# Design review: a helical minibinder for pseudoazurin

This site on pseudoazurin asks a binder to cover exposed nonpolar side chains while accommodating charges of both signs. It is built mostly from loops, where leucine, methionine and prolines share the surface with arginines and acidic residues.

Target sequence: MLTRRNFMFSVAAMAGTGSALACPAPASVGNAHSVLMLNAACGDPDTPNVFEPAILRIKPGDSVTFVPTDAGHNSASKRGMIPNGADAWNGAMDTNLTVEFPIPGIYGHICLPHYEWGMVGLIVVGNDLSNLHSVKKVRHPGSARKVFRSLLKELEA

Starting binder sequence: MTPEERAEREAEFFTAEDLEALRHNLRAFRRKYDEAGGDGRARREYRDMADYFARLIELVEEREAQ

A model of the two together, with the target as the first chain:
């Protein structure tokens, strides 16, 4: 359970007690949620550059804060992957960004420096998948295509 | 593959609407490069990322000007 995020800020696992390495965890408090921007998936150092959670489900009017838990990341909405009428966002590097989501639908977002390597995510507002067909049409470089396809397939399950 | 060659391969996935975001990232990596001390690897990675965004911005701007 060694990760590239390393143990600098993790809660130490207790030896001999059914060890679980503490990972930073995204939070949801009432109508406020977070997505962590990480150098590696929790518990999996072979999966670099991720948003956690990769799919976040919220209610219309809730907010999400993109948290730079590790350095070198941002979140930007992906053109063509947000509902009609929704505001786009483009977070500054290494900065907390809070976005409100009044319009239901699927929102795709990317980390610009790591986009081709698959650092992408989805936010689903109001369990509204009505823009799924449009979102599926968007083209992506490199590994982002496979990661988005996998995430979108999960929504259909 | 150089940062510039990478940008040349990927420019098709970006349009003029992305330029503000691309410029934000370029400035961020240039700042990280300037702030990095004598650490060769981290500093080279910041330079390479800045070179990638700089070239990407040029390609998007040139295409949109045609």
């Amino acid at each position: 359970m060694l990760t590239r995020r390393n143990f600098m800020f993790s809660v130490a696992a207790m030896a001999g007690t059914g060890s679980a390495l503490a990972c930073p965890a995204p939070a949801s408090v009432g109508n406020a949620h977070s997505v962590l921007m990480l150098n590696a998936a929790c518990g999996d150092p072979d999966t670099p550059n991720v948003f956690e959670p990769a799919i976040l489900r919220i209610k219309p009017g809730d907010s999400v804060t993109f948290v730079p838990t590790d350095a070198g990341h941002n979140s930007a909405s992906k053109r063509g992957m947000i509902p009609n009428g929704a505001d786009a966002w483009n977070g500054a590097m290494d900065t907390n960004l809070t976005v409100e989501f009044p319009i239901p639908g699927i929102y795709g977002h990317i980390c610009l420096p790591h986009y081709e390597w698959g650092m992408v995510g989805l936010i689903v507002v109001g369990n509204d998948l009505s823009n799924l067909h449009s979102v599926k049409k968007v083209r992506h470089p490199g590994s982002a295509r496979k990661v988005f396809r996998s995430l979108l397939k999960e929504l259909e399950a | 593959m150089t940062p510039e060659e990478r940008a040349e391969r990927e420019a098709e996935f970006f349009t003029a609407e992305d330029l503000e975001a691309l410029r934000h990232n370029l400035r961020a990596f240039r700042r990280k490069y300037d702030e990095a001390g004598g650490d060769g690897r981290a500093r080279r990675e910041y330079r390479d990322m800045a070179d990638y965004f700089a070239r990407l911005i040029e390609l998007v701007e040139e295409r949109e000007a045609q």

All structures here are computed, as is the direction of every change in binding, and none has been checked by experiment.

The binder has 66 residues in three helices. In the starting model, its first helix lies against the target's Glu116 and Arg139–Pro141 loop, its second runs past Arg79, Asn90 and Met93, and its third meets Leu112 and Pro113. Each variant makes one replacement in the reference, meaning the best design so far, and is judged against it.

## 1. Glu20Ser

Glu20Ser, in the binder's second helix, is expected to hurt binding. The glutamate only grazes target Asn90, and the variant cannot be placed reliably on the target, so the contacts do not explain the loss. Glu20 stays.

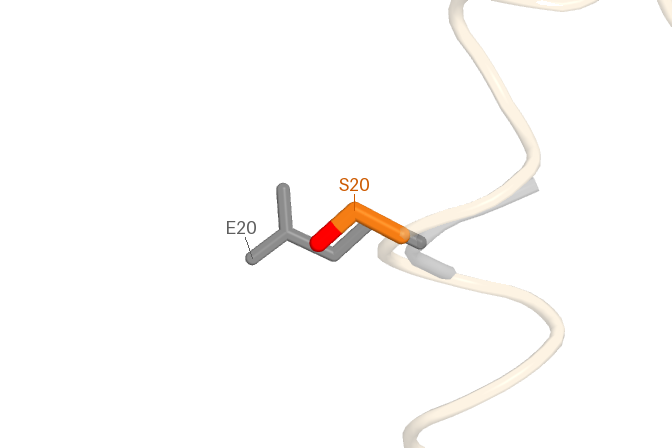
Glu20Ser, with the old side chain gray and the new one orange; target residues, blue in other close-ups, are too distant to appear. Dashes in these pictures mark polar contacts in a single prediction; the text counts only contacts that most of the models share.

## 2. Glu10Lys

The predicted effect of Glu10Lys, in the first helix, is strongly negative. Glu10 rests against target Glu116, so reversing its charge might seem to turn repulsion into attraction, yet no dependable bound structure emerges. Lysine may instead crowd positive charge beside the binder's own Arg6 and Arg9. The replacement is dropped.

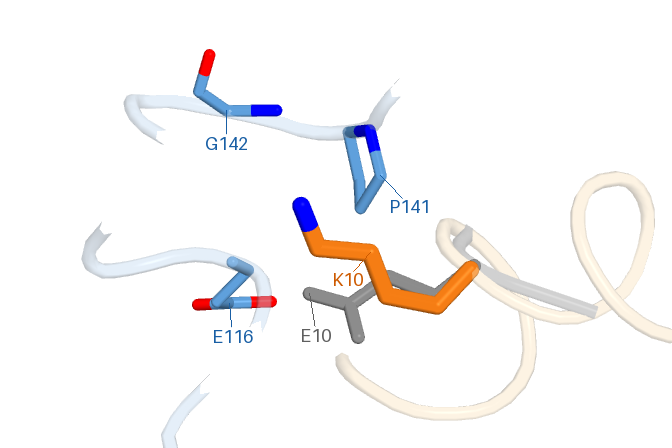
Glu10Lys laid onto the reference pose, with target Glu116, Pro141 and Gly142.

## 3. Met49Asp

Met49Asp, in the third helix, is predicted to be harmful and is set aside. Methionine lies against target Pro113, while the aspartate's position is uncertain. A short, charged side chain probably gives up that contact and is costly to shield from water.

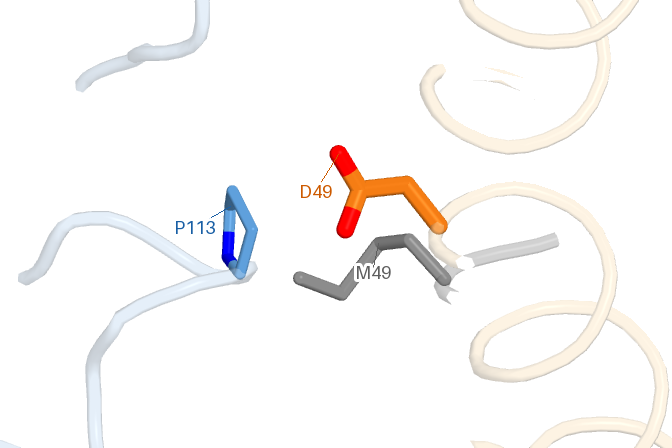
Met49Asp beside target Pro113.

## 4. Phe53Asn

Predicted affinity is much lower with Phe53Asn, one turn further along the same helix. The phenylalanine covers target Leu112 and Pro113, and without it the complex is not modelled convincingly. A small polar amide presumably cannot replace that nonpolar cover, so Phe53 remains.

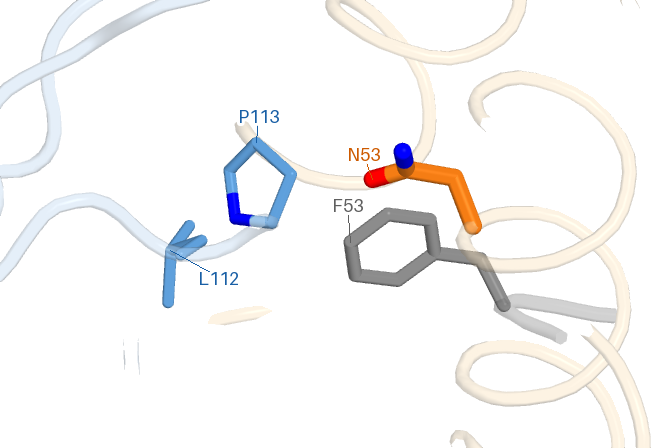
Phe53Asn with target Leu112 and Pro113.

## 5. Phe13Thr

Phe13Thr, at the end of the first helix, is predicted to be very damaging and is not kept. The ring lies along target Arg139, His140 and Pro141. No clear binding arrangement is found with threonine, whose short, branched side chain seems unable to span that loop.

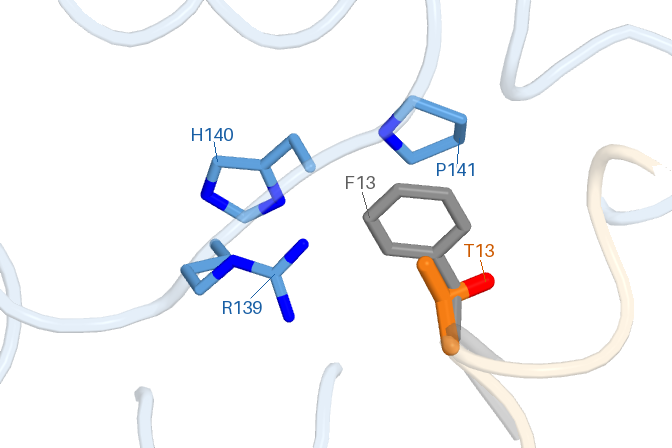
Phe13Thr superimposed on the reference pose, with target Arg139, His140 and Pro141.

## 6. Phe29Asn

For Phe29Asn, in the second helix, the predicted effect is negative. Phe29 bridges target Met93 and Pro113, two nonpolar residues far apart in sequence. The variant's placement is unresolved, but loss of this hydrophobic bridge is a reasonable explanation. The phenylalanine is retained.

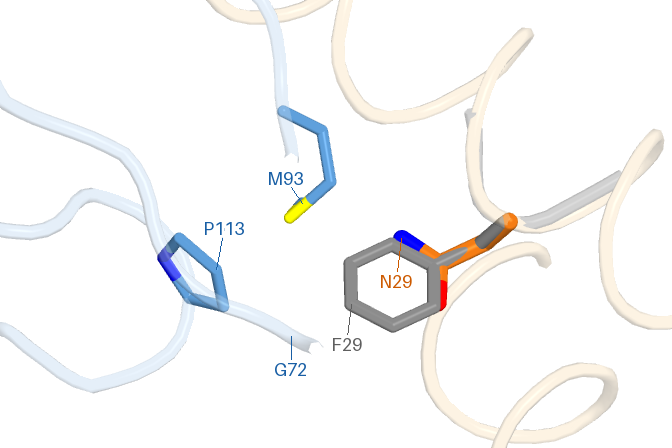
Phe29Asn laid onto the reference pose, with target Gly72, Met93 and Pro113.

## 7. Arg6Ile

Arg6Ile is expected to hurt considerably and is discarded. From the first helix, the arginine forms a salt bridge with target Glu116 and leans on both that residue and Trp117. The variant gives no trustworthy complex, probably because isoleucine supplies neither the charge nor the reach.

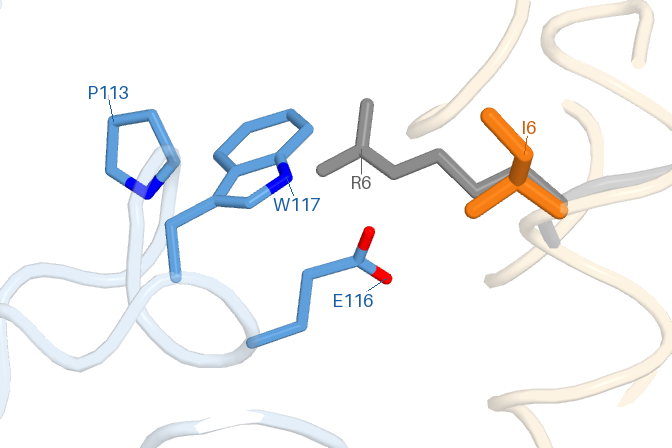
Arg6Ile overlaid on the reference pose, with target Pro113, Glu116 and Trp117.

## 8. Arg9Leu

With Arg9Leu, one helical turn along, predicted affinity is far lower. Arg9 makes a second salt bridge to target Glu116, which leucine cannot form. Although the new contacts are unknown, the two arginine replacements suggest that this acidic spot favors positive partners over hydrocarbon ones. Arg9 stays.

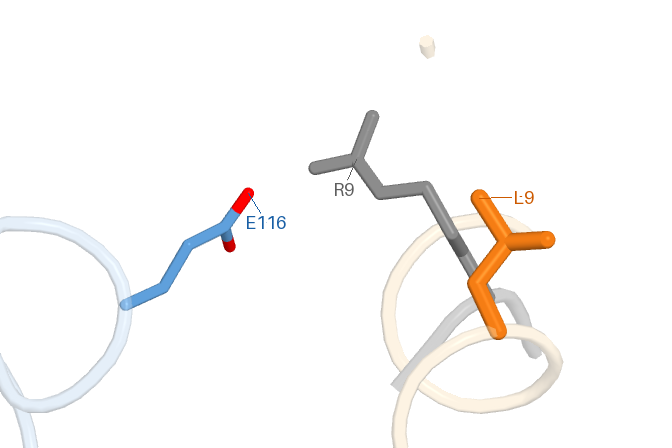
Arg9Leu near target Glu116.

## 9. Phe13Trp

Phe13Trp is predicted to be highly harmful, leaving the reference unchanged. Tryptophan preserves the aromatic character of the residue facing the target's Arg139–Pro141 loop, but finds no well-defined fit. With both a smaller and a larger residue faring poorly, the position appears sensitive to shape.

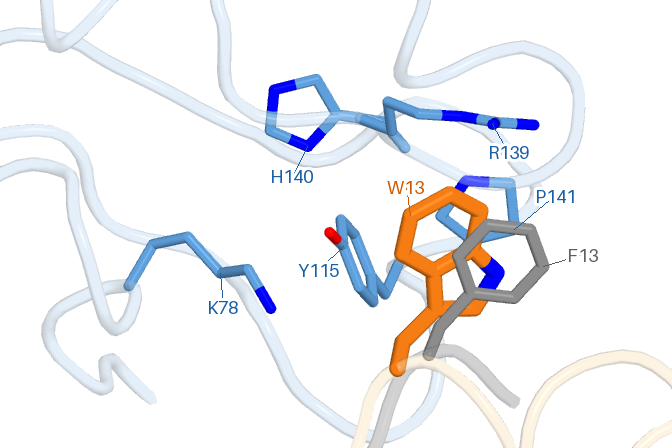
Phe13Trp among target Lys78, Tyr115, Arg139, His140 and Pro141.

## 10. His24Trp

His24Trp, in the second helix, has a strongly negative predicted effect and is not adopted. Histidine makes only marginal contact with target Asn90, so lost contacts hardly account for the result. The bulky indole might obstruct the target's approach, though the variant's model is too uncertain to show this.

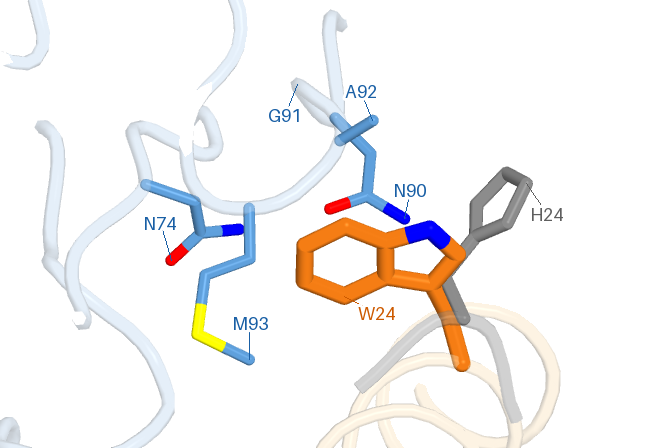
His24Trp with target Asn74, Asn90, Gly91, Ala92 and Met93.

## 11. Thr15Asp

Thr15Asp, in the loop between the first two helices, is predicted to be highly advantageous. Threonine touches target Arg79 and hydrogen-bonds to it, whereas aspartate forms a salt bridge. Binder Glu17 and Asp18 already pair with that arginine, so the gain plausibly comes from a fuller acidic cluster around its positive charge. This variant becomes the reference.

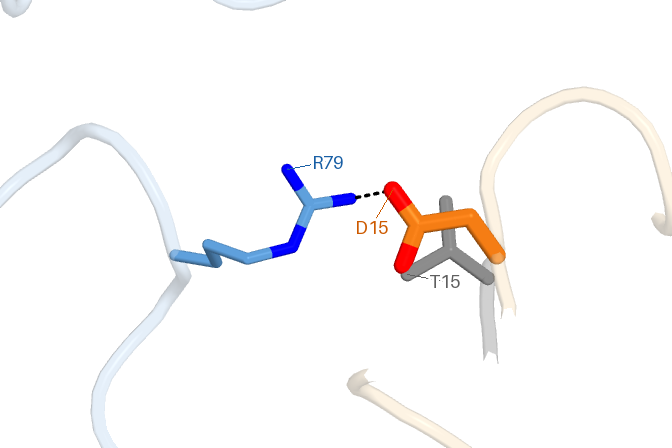
Thr15Asp beside target Arg79.

## 12. Phe53Trp

Against the new reference, Phe53Trp is expected to hurt greatly. The phenyl ring's contact with target Leu112 and Pro113 has no reliably modelled counterpart in the variant. Together with the asparagine result, this suggests a need for nonpolar cover of a particular size. Phe53 is kept.

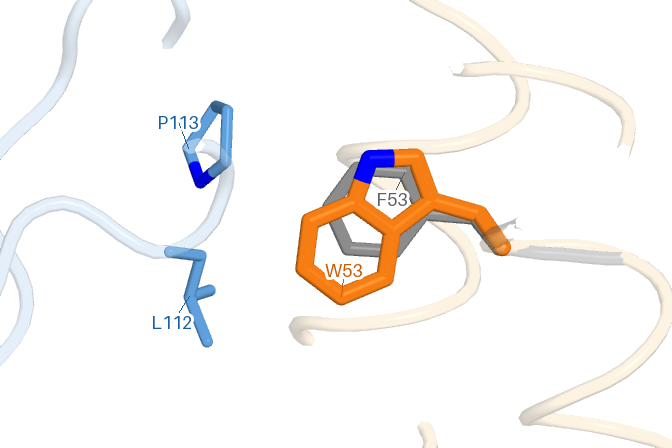
Phe53Trp laid onto the reference pose, with target Leu112 and Pro113.

## 13. Phe13Leu

Predicted affinity falls sharply with Phe13Leu, which is not carried forward. In the reference, Phe13 lies along target Arg139, His140 and Pro141 and also has a backbone hydrogen bond to target Lys78. How the leucine variant would sit is unclear, but hydrophobicity alone seems insufficient here.

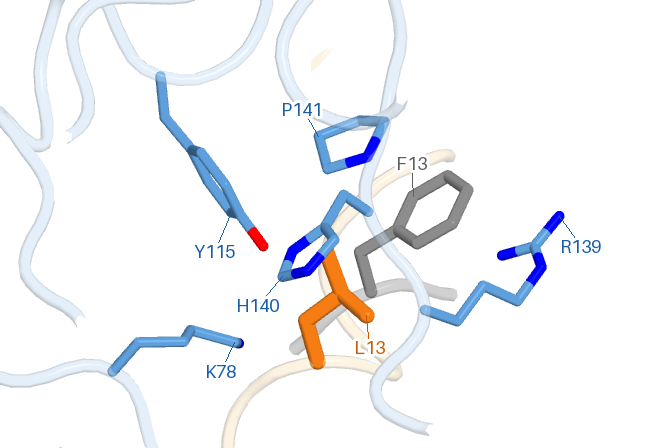
Phe13Leu with target Lys78, Tyr115, Arg139, His140 and Pro141.

## 14. Met49Gln

Met49Gln is expected to help. Glutamine keeps methionine's contact with target Pro113 and adds a hydrogen bond to its backbone, and binder Arg6 gains a hydrogen bond to that backbone too. The likely advantage is a methionine-like length ending in a hydrogen-bond donor, both of which aspartate lacks. Gln49 joins Asp15 in the reference.

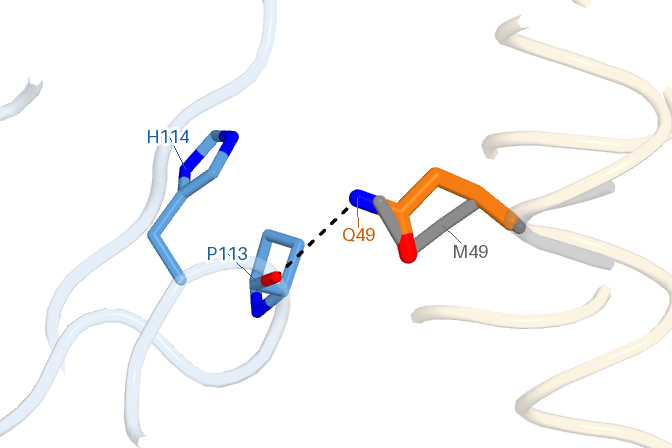
Met49Gln with target Pro113 and His114.

## 15. Gln49Asn

Gln49Asn is predicted to be severely damaging. Asparagine carries the same amide on a chain one carbon shorter, and the bound arrangement becomes uncertain. It probably cannot both rest against target Pro113 and reach its backbone as glutamine does, so Gln49 stays.

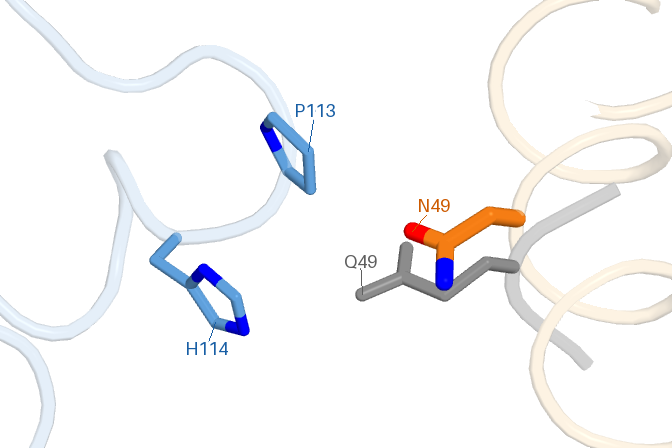
Gln49Asn with target Pro113 and His114.

## 16. Glu10Tyr

The predicted effect of Glu10Tyr is positive. Tyrosine keeps the glutamate's contacts with target Glu116 and Pro141 without putting two negative charges together, although binder Phe13 loses its backbone hydrogen bond to target Lys78. Since lysine also removes the like-charge pairing but fares poorly, the benefit may depend on a neutral side chain with a broad packing surface. Tyr10 enters the reference.

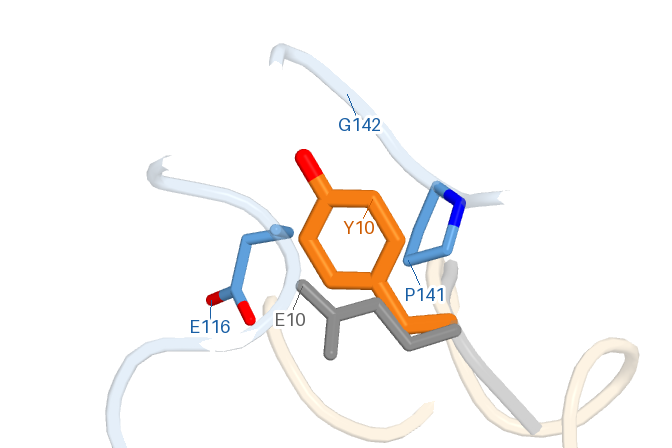
Glu10Tyr with target Glu116, Pro141 and Gly142.

## 17. Phe13Met

Phe13Met gives much lower predicted affinity and is dropped. Methionine still touches target Arg139, His140 and Pro141, and binder Lys32 even gains a contact with target Met93, so the list of partners does not explain the loss. All four replacements at this position are consistent with a preference for a flat, rigid ring of phenylalanine's size.

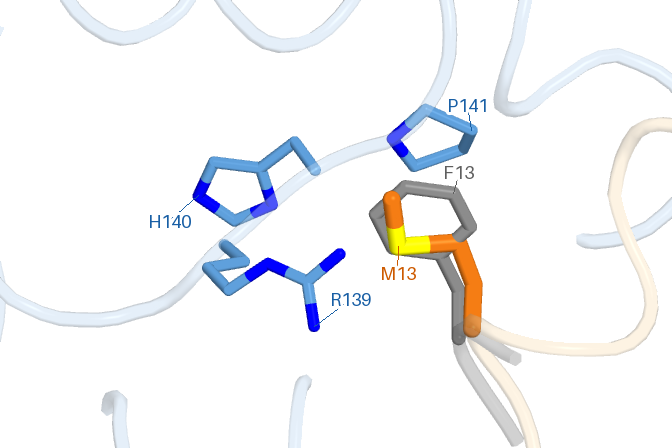
Phe13Met against target Arg139, His140 and Pro141.

## 18. Arg41Glu

Arg41Glu, in the third helix, is predicted to be tolerated, with essentially no change. Neither side chain makes a lasting contact with the target, which probably explains why the charge reversal matters so little. The reference keeps Arg41.

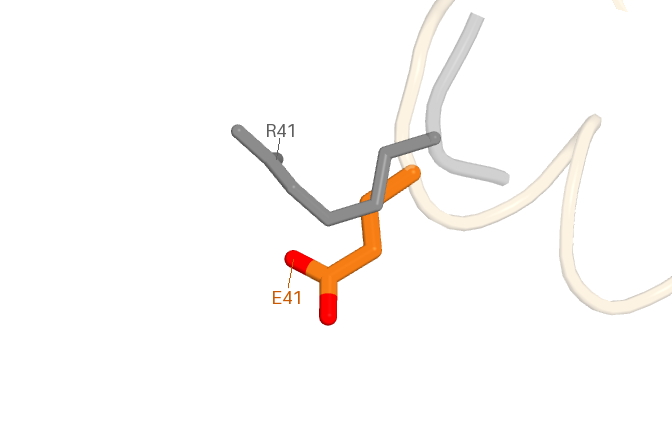
Arg41Glu, with no target residue near enough to be drawn.

## What this target asks of a binder

The best design carries Glu10Tyr, Thr15Asp and Met49Gln. Its interface is modelled with confidence, and its predicted binding is far better than that of the starting design.

Final binder sequence: MTPEERAERYAEFFDAEDLEALRHNLRAFRRKYDEAGGDGRARREYRDQADYFARLIELVEEREAQ

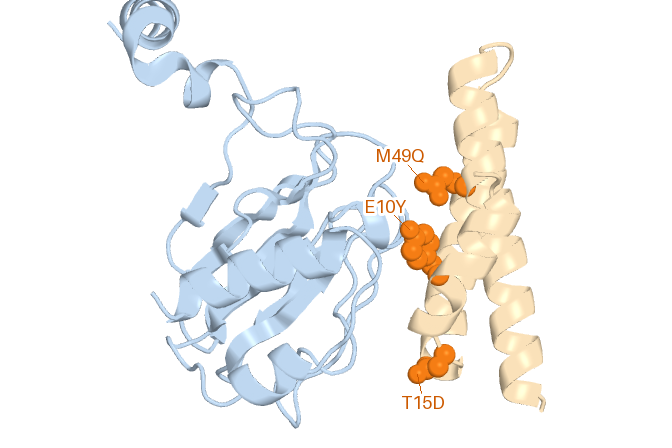
The final complex, with the target pale blue, the binder pale orange and the changed side chains Tyr10, Asp15 and Gln49 as orange spheres.

The predictions favor closely fitted phenylalanines over the target's nonpolar surfaces: binder Phe13 on the Arg139–Pro141 loop, Phe29 across Met93 and Pro113, and Phe53 over Leu112 and Pro113. Beside them, binder position 49 does best with glutamine, which is long enough to touch target Pro113 and hydrogen-bond to its backbone.

Around these contacts, the models favor an acidic cluster of binder Asp15, Glu17 and Asp18 at target Arg79, though only position 15 is varied here. Near target Glu116 they favor a neutral tyrosine at binder position 10 and arginines at 6 and 9, even though Arg9's salt bridge does not appear in the final model.

The same predictions argue against small polar residues in place of the three rings, leucine or methionine at binder position 13, and tryptophan at 13, 24 or 53. They also disfavor lysine at 10, aliphatic replacements for the two arginines, and shorter side chains at 49. Faint contact is no assurance that a position is free to change, since the replacements at binder Glu20 and His24 both lower predicted affinity.